Student: What is the target, and where does the binder sit on it?

Tutor: It is a bacterial ribulose-phosphate 3-epimerase, an enzyme of the pentose phosphate pathway. The site spans loops and short stretches of helix, mixing hydrophobic patches with acidic side chains.

Student: Here are the starting sequences.

Target: MAQLIPAILSKEVSEVEEKIRFLEQIPEITEVHIDFEDGLFVPNDTVLPKDLFGIKTRLAIDAHMMVVSPQDYFHDLEHLGASAADIHFESFIGFTELLNAVSNLHTMKIKVGVVVNPETDVEIFKSLIPEIDVAFIMSVYPGFQGKPFLPQSLDRCSVLRKSYPNAIIQIDGGVSKANIEAVRAHGADRIVVGSGIWKNLDPKQTIYELLEKIK

Minibinder: MSEEIKRALEFKEFVKEFKKETGQSVEELSKDTPGGKRVLLVLLRQAEARKKRGESFSFEEIKRQFERYRRRR

In silico complex, binder last:
């Protein structure tokens, strides 16, 4: 079964909290994706993990680390109670450094997604799949909500599903009612949706429509 | 030539161009910042990716981004 994961991208703790409280009212939603951006990996700053220490929630937190040095945040992610950390392949200078980061997060009982930007060949997952929990592809160049879905991402998703039939595949960027069925059909298990939820008049109804489309 | 070797050579040239354009090597700019060399290389790889997809970039902006990282430490 595919899972819909609503995404929050914000500079304001109050907005993060408001959206979390809204999502908590929807029993079918069990996880929230929170985008963390350091203004260096992408040209935008958001709240950081330590800014959210005061928030308590029933939702599992999937922390997307769009940062140049993910290791600097691991203790904060542990304190936050993150269920998963998504670390970019592009934030590491080599395979050894990335695998050490994966091992450290697992020691903290945090599941690890490894994320690739659109320009990064999915072939890099070949040696990572045994070590990671989620193979995660961006379907936009990261930084801001509302960017259009990159159609070549469907083929990248299919390549991963064919190569690794049992892998958990996550996708993020530009997903909406218009394309979520195609995203699922191409092998995605965890489907992150940001503006495709929040830029609608009725986000709750939109969530139920999205859930229906991925059944 | 393997794609990995080709990409490594291209990046090596991009790093040389950084020194030529800015007057400072990665090593010189990062010498007093723990972990700074890796962060600067990450920033340069992101800039190379932008260049390859036809987006504008600036080596001076990369220096400013690195200085911002240093100040946060």
């Amino acid at each position: 079964m595919a899972q819909l994961i609503p995404a929050i991208l914000s500079k304001e703790v109050s907005e993060v909290e408001e959206k979390i409280r809204f999502l908590e009212q929807i029993p079918e939603i069990t996880e929230v994706h929170i985008d963390f951006e350091d203004g260096l990996f992408v040209p935008n700053d958001t709240v950081l993990p330590k800014d959210l220490f005061g928030i308590k929630t029933r939702l599992a937190i999937d922390a997307h680390m769009m940062v140049v040095s993910p290791q600097d945040y691991f203790h904060d992610l542990e304190h936050l109670g993150a269920s998963a950390a998504d670390i970019h392949f592009e934030s590491f200078i080599g395979f050894t450094e990335l695998l050490n980061a994966v091992s450290n997060l697992h020691t903290m009982k945090i599941k690890v997604g490894v994320v690739v930007n659109p320009e990064t060949d999915v072939e890099i997952f070949k040696s990572l799949i045994p070590e990671i929990d989620v193979a995660f592809i961006m379907s936009v160049y990261p930084g801001f909500q509302g960017k259009p879905f990159l159609p070549q991402s469907l083929d990248r998703c299919s390549v991963l599903r064919k190569s690794y039939p049992n892998a958990i595949i996550q996708i993020d960027g530009g997903v909406s009612k218009a394309n979520i069925e195609a995203v699922r059909a191409h092998g995605a298990d965890r489907i992150v949706v940001g503006s495709g939820i929040w830029k609608n008049l009725d986000p709750k109804q939109t969530i139920y429509e999205l859930l229906e489309k991925i059944k | 030539m393997s794609e990995e070797i080709k990409r490594a050579l291209e990046f090596k040239e991009f790093v040389k161009e950084f020194k030529k354009e800015t007057g400072q090597s990665v090593e010189e700019l990062s010498k007093d910042t723990p972990g700074g060399k890796r962060v600067l290389l990450v920033l340069l790889r992101q800039a190379e990716a932008r260049k390859k997809r036809g987006e504008s970039f600036s080596f001076e902006e990369i220096k400013r981004q690195f200085e911002r990282y240093r100040r946060r430490r």

How do they meet?

Tutor: The binder's third helix runs past the target's Ile93, Val68, Phe41 and Glu119, while its fourth covers Leu40 and reaches Asp45. All structures and binding effects here are computed predictions, not measurements.

Student: Take R38Y+R53W. The binder's Arg38 hydrogen-bonds to the target's Ser69 and the backbone of Val68 and Ser91, touches Ile93 and pairs with Glu97. Its Arg53 pairs with Glu119 and rests against Tyr141.

Tutor: Predicted affinity falls sharply, with no reliable binding mode. Aromatic rings cannot replace the salt bridges and may fit poorly, but this pair doesn't separate the two mutations.

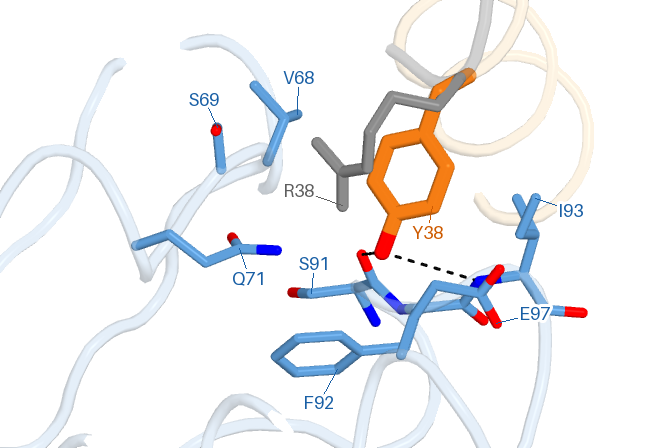
R38Y near the target's Val68, Ser91, Ile93 and Glu97, with the old side chain gray, the new one orange and target residues blue. Throughout, dashed lines are the polar contacts of just the one model drawn; the description keeps to bonds found in a majority of the models.

Student: What about R68K+R72K? The binder's Arg68 grazes the target's Gly39 and Leu40, and Arg72 bonds to Asp45 and the Asp38 backbone.

Tutor: The score is essentially unchanged, so the starting design remains the current lead. Lys72 keeps those bonds, while Lys68 meets Leu40 and pairs with Asp45. Either long cation seems to suit this acidic loop.

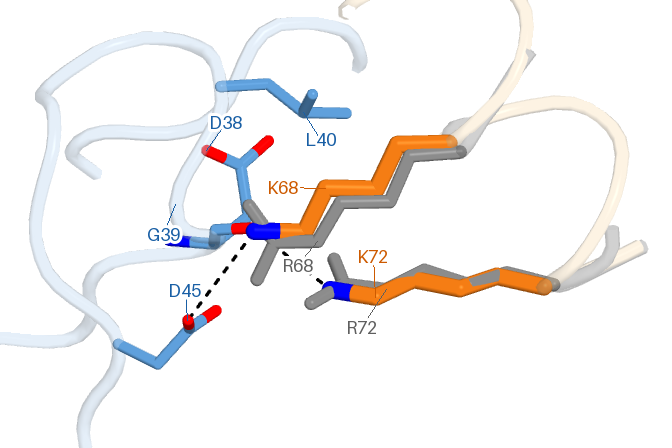
R68K+R72K beside the target's Asp38, Gly39, Leu40 and Asp45.

Student: And Q46D+R53E? The binder's Gln46 lies against the target's Phe41 and hydrogen-bonds to its backbone, while Arg53 pairs with Glu119.

Tutor: This mutant is far inferior by the score, and its placement is uncertain. Glu53 could repel Glu119, and Asp46 would put charge beside an aromatic ring. Either might be responsible.

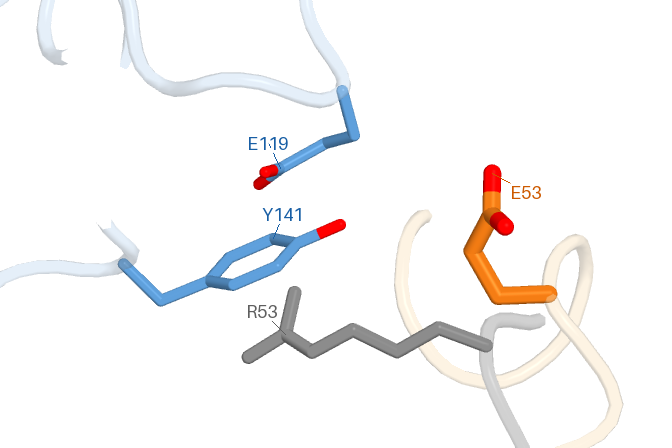
R53E with the target's Glu119 and Tyr141.

Student: In V39K+R68V, the binder's Val39 starts against the target's Val68, and Arg68 at the edge of Gly39 and Leu40.

Tutor: Predicted affinity drops steeply, and no convincing complex forms. Lysine may be unwelcome on the hydrophobic Val68, though valine could also disturb the binder's fourth helix.

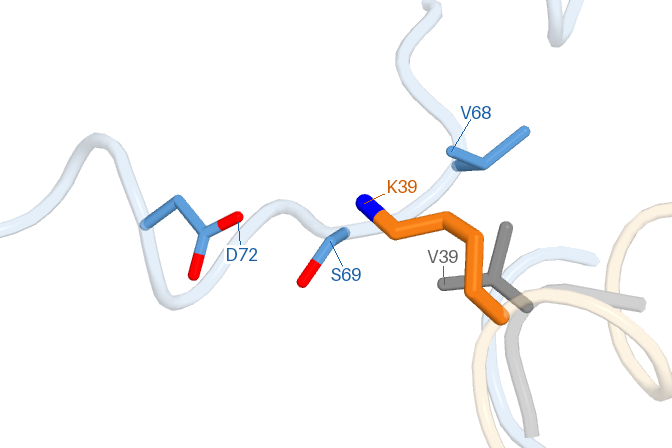
V39K near the target's Val68, Ser69 and Asp72.

Student: Does Y69W matter? The binder's Tyr69 covers the target's Leu40.

Tutor: Predicted affinity holds about level, and the current lead stays. Tryptophan covers the same leucine, so the larger ring apparently adds little.

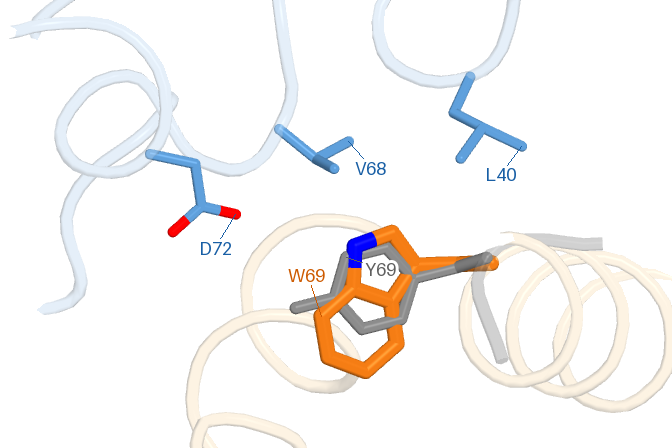
Y69W with the target's Leu40, Val68 and Asp72.

Student: What does R38Y do alone, replacing the arginine that links the target's Val68, Ser91 and Glu97?

Tutor: It is far inferior by the score, with no dependable pose. This mutation suffices for a collapse like the earlier one, leaving R53W's own effect unknown. Perhaps a rigid ring cannot fit where flexible arginine does.

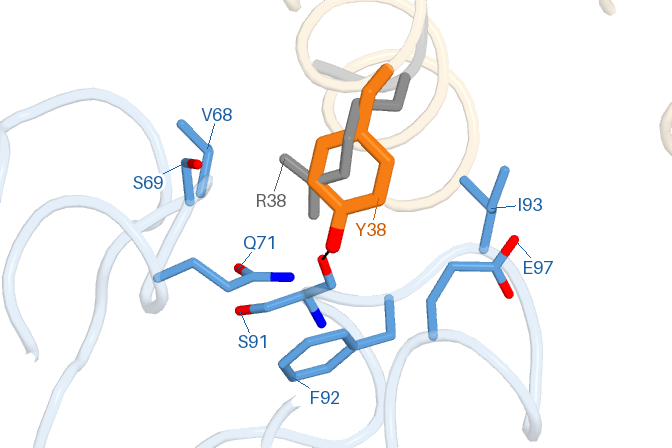
R38Y among the target's Val68, Ser69, Ser91, Ile93 and Glu97.

Student: How about L43I, where the binder's leucine touches the target's Leu40?

Tutor: Predicted affinity rises, making this the current lead. Isoleucine still touches Leu40. Elsewhere, the binder's Gln46 and Arg72 lose their hydrogen bonds to the target's backbone, and Arg38 fits less closely against Glu97. The contacts don't explain the gain.

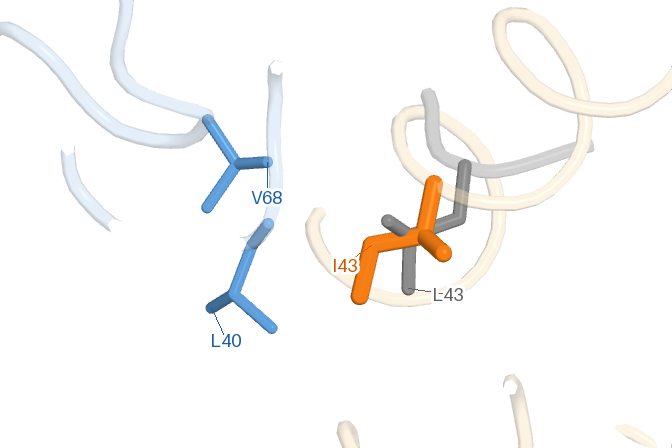
L43I beside the target's Leu40 and Val68.

Student: Consider L41V+V42A. The binder's Leu41 meets the target's Ile93, and Val42 nestles among Phe41, Val68 and Ser91.

Tutor: There is a large fall in predicted affinity, and the binder finds no well-defined position. Both side chains shrink, plausibly leaving gaps in the hydrophobic center, but their shares are unknown.

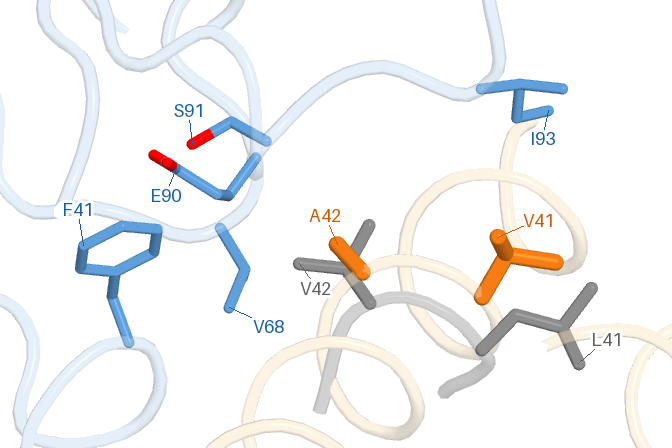
L41V+V42A with the target's Phe41, Val68, Ser91 and Ile93.

Student: What happens with A49M? The binder's alanine sits against the target's Glu119.

Tutor: The mutant is inferior by the score. Methionine still touches Glu119, and the binder's Arg38 regains close contact with Glu97. A long nonpolar chain may simply be a poor neighbor for a carboxylate.

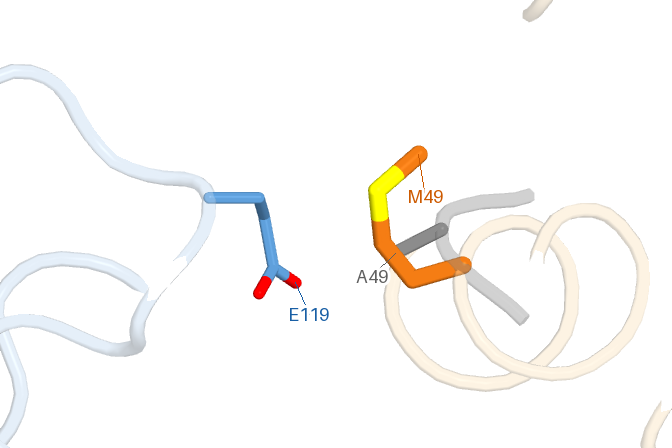
A49M next to the target's Glu119.

Student: And R38M? The binder's arginine still bonds to the target's Val68, Ser69, Ser91 and Glu97, and touches Ile93.

Tutor: Predicted affinity falls. Methionine keeps only the Ile93 contact. It may occupy this polar spot without satisfying the groups around it.

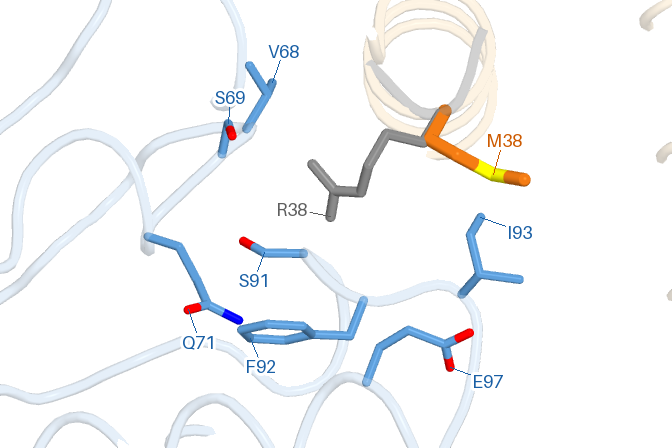
R38M near the target's Val68, Ser91, Ile93 and Glu97.

Student: In I62V+R73Q, the binder's Ile62 has no lasting target contact, while Arg73 forms a salt bridge with the target's Asp72.

Tutor: This one is superior by the score and becomes the current lead. Neither new residue holds on to the target, but the binder's Arg72 now bonds to Asp45 and the Asp38 backbone, and Arg38 lies against Glu97. The fourth helix may settle better, though neither mutation can be credited alone.

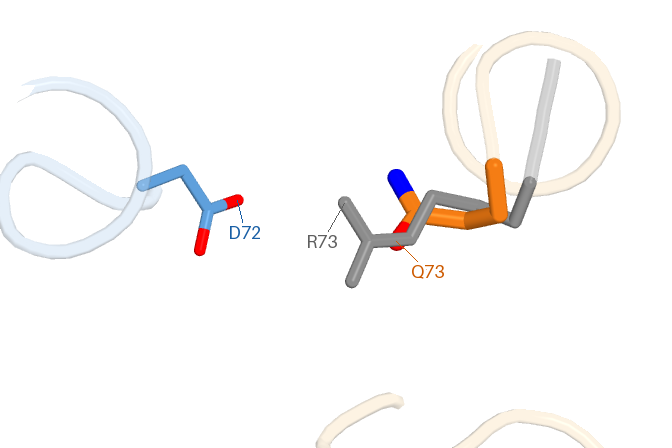
R73Q with the target's Asp72.

Student: What of V42Y+R53I? The binder's Val42 contacts the target's Val68 and Ser91, and Arg53 contacts Glu119 and Tyr141.

Tutor: Predicted affinity falls a long way, with no trustworthy arrangement of the complex. Tyrosine may overfill the valine's space, and isoleucine cannot form the salt bridge. Both could contribute.

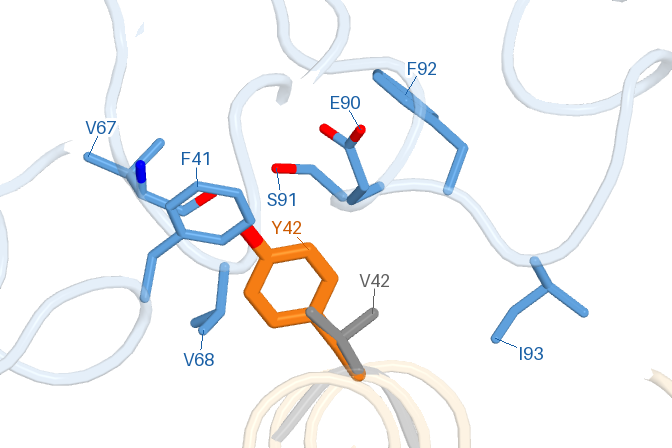
V42Y, overlaid on the earlier design's pose, among the target's Phe41, Val68, Ser91 and Ile93.

Student: Take R38K+R72I. The binder's Arg38 engages the target's Ile93, Glu97 and the Val68 and Ser91 backbone, while Arg72 holds Asp38 and Asp45.

Tutor: By the score it is about even, so the current lead stands. Lys38 reproduces the arginine's contacts. Ile72 lets go of the target, but the binder's Arg68 picks up the Asp38 backbone, which may compensate.

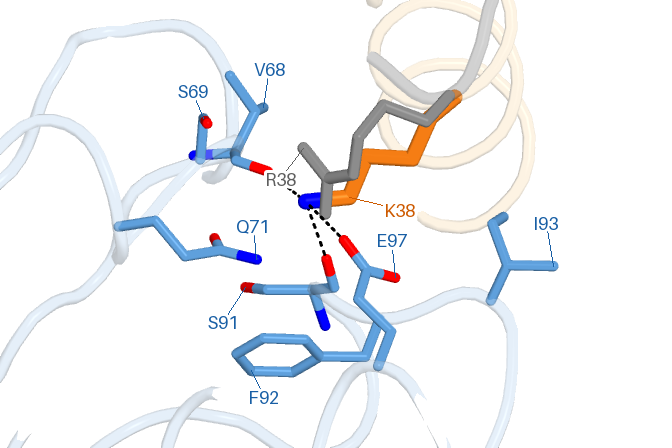
R38K with the target's Val68, Ser91, Ile93 and Glu97.

Student: How does Q46M+Q65N fare? The binder's Gln46 rests on the target's Phe41, and Gln65 on Leu40.

Tutor: Predicted affinity rises, and this is now the current lead. Both contacts persist, and the binder's Arg45 newly lies against Glu90 and hydrogen-bonds to the backbone of Glu90 and Phe92. Methionine plausibly suits the aromatic ring, but the mutations' separate effects are unknown.

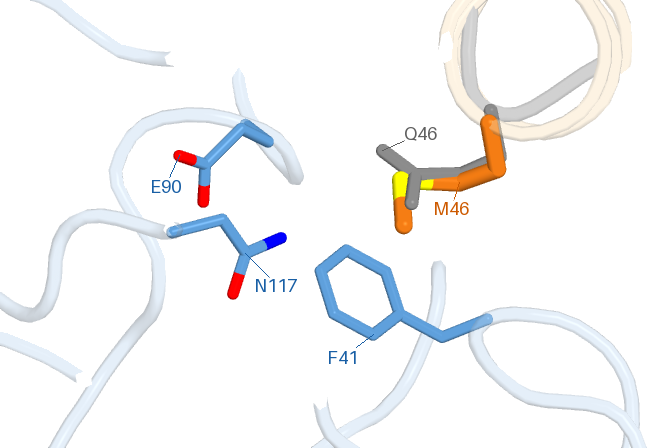
Q46M near the target's Phe41, Glu90 and Asn117.

Student: What about V42T, at the binder's valine between the target's Val68 and Ser91?

Tutor: It is inferior by the score. Threonine touches Phe41 and Val68 and hydrogen-bonds to the Ser91 backbone. The binder's Met46 also reaches Glu90, and Tyr69 bonds to Asp72. However, Arg38 loses its bond to Ser91 and Arg45 its bond to Phe92. A hydroxyl here may disrupt its neighbors more than it helps.

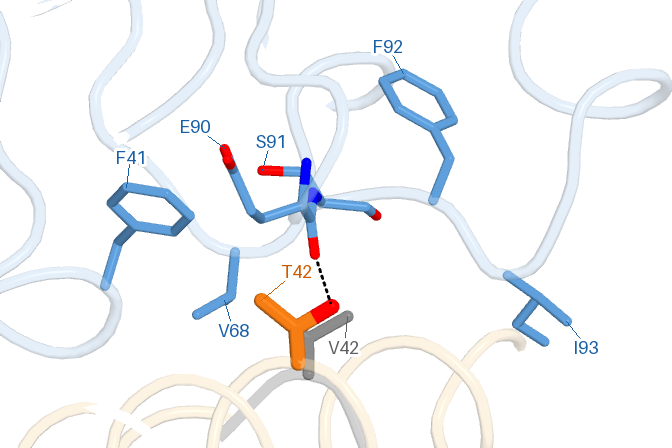
V42T among the target's Phe41, Val68, Glu90, Ser91 and Phe92.

Student: In L41S+I43M, the binder's Leu41 starts against the target's Ile93, and Ile43 by now only brushes Val68.

Tutor: Predicted affinity falls heavily. Met43 reaches Leu40 and Val68, but Ser41 leaves Ile93, and the binder's Arg45 loses its hold on Glu90 and Phe92. Losing the leucine is a plausible cause, although it isn't isolated.

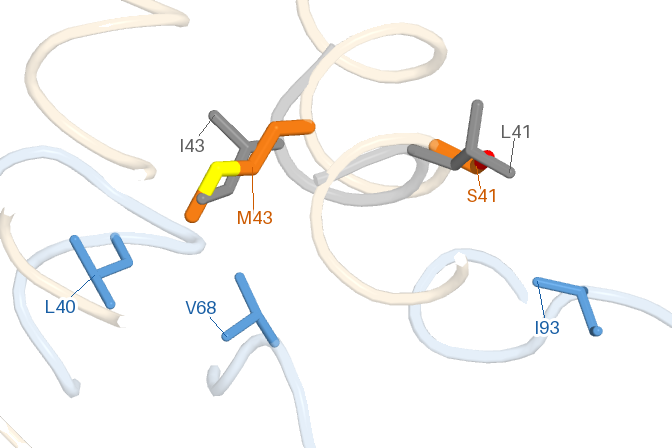
L41S+I43M with the target's Leu40, Val68 and Ile93.

Student: And R38G? The binder's arginine bonds to the target's Glu97 and the backbone of Val68 and Ser91.

Tutor: Predicted affinity hardly moves, and the current lead is kept. Glycine only skims Ile93, while the binder's Tyr69 gains contact with Ser69 and Ala49 leaves Glu119. So the arginine's bonds look dispensable, at least in this background. Tyrosine and methionine may suffer because they bring largely nonpolar bulk to a polar spot.

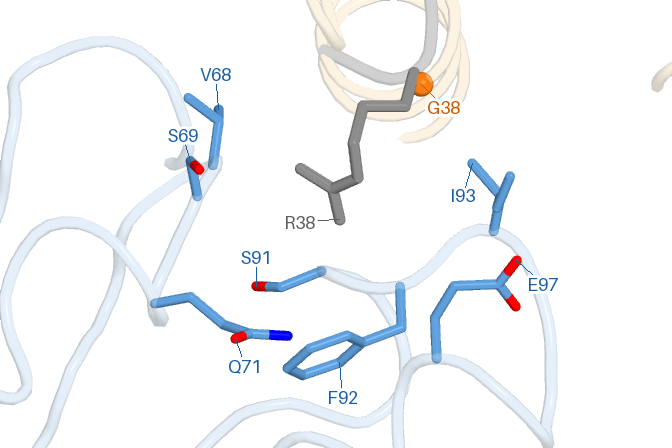
R38G near the target's Val68, Ser91, Ile93 and Glu97.

Student: Which design is best overall?

Tutor: The one carrying L43I+Q46M+I62V+Q65N+R73Q. It is far superior to the start by the score, and its interface is confidently predicted.

Its sequence: MSEEIKRALEFKEFVKEFKKETGQSVEELSKDTPGGKRVLLVILRMAEARKKRGESFSFEEVKRNFERYRRRQ

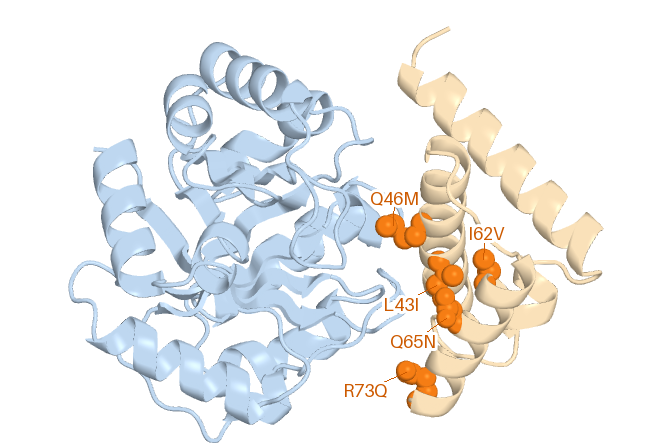
The whole final complex, with the target pale blue, the binder pale orange and side chains that differ from the start as orange spheres.

Student: What does this target want from a binder?

Tutor: The predictions favor a hydrophobic center on the third helix. The binder's Val39 and Val42 meet the target's Val68, Leu41 meets Ile93 and Met46 meets Phe41, with isoleucine preferred to leucine at 43. On the fourth helix, Asn65 and an aromatic residue at 69 cover the target's Leu40.

Around that center, they favor long cations. The binder's Arg45 reaches the Glu90 and Phe92 backbone, Arg53 pairs with Glu119, and arginine or lysine at 68 and 72 faces the Asp38 to Asp45 loop. Binder position 38 accepts arginine, lysine or even glycine, and the salt bridge from 73 can be spared.

They disfavor tyrosine or methionine at binder position 38, threonine at 42 and methionine in place of the small Ala49. Shrinking Leu41, resizing Val42, charging position 39, making 46 acidic or replacing Arg53 also looks risky, though that evidence comes only from paired mutations.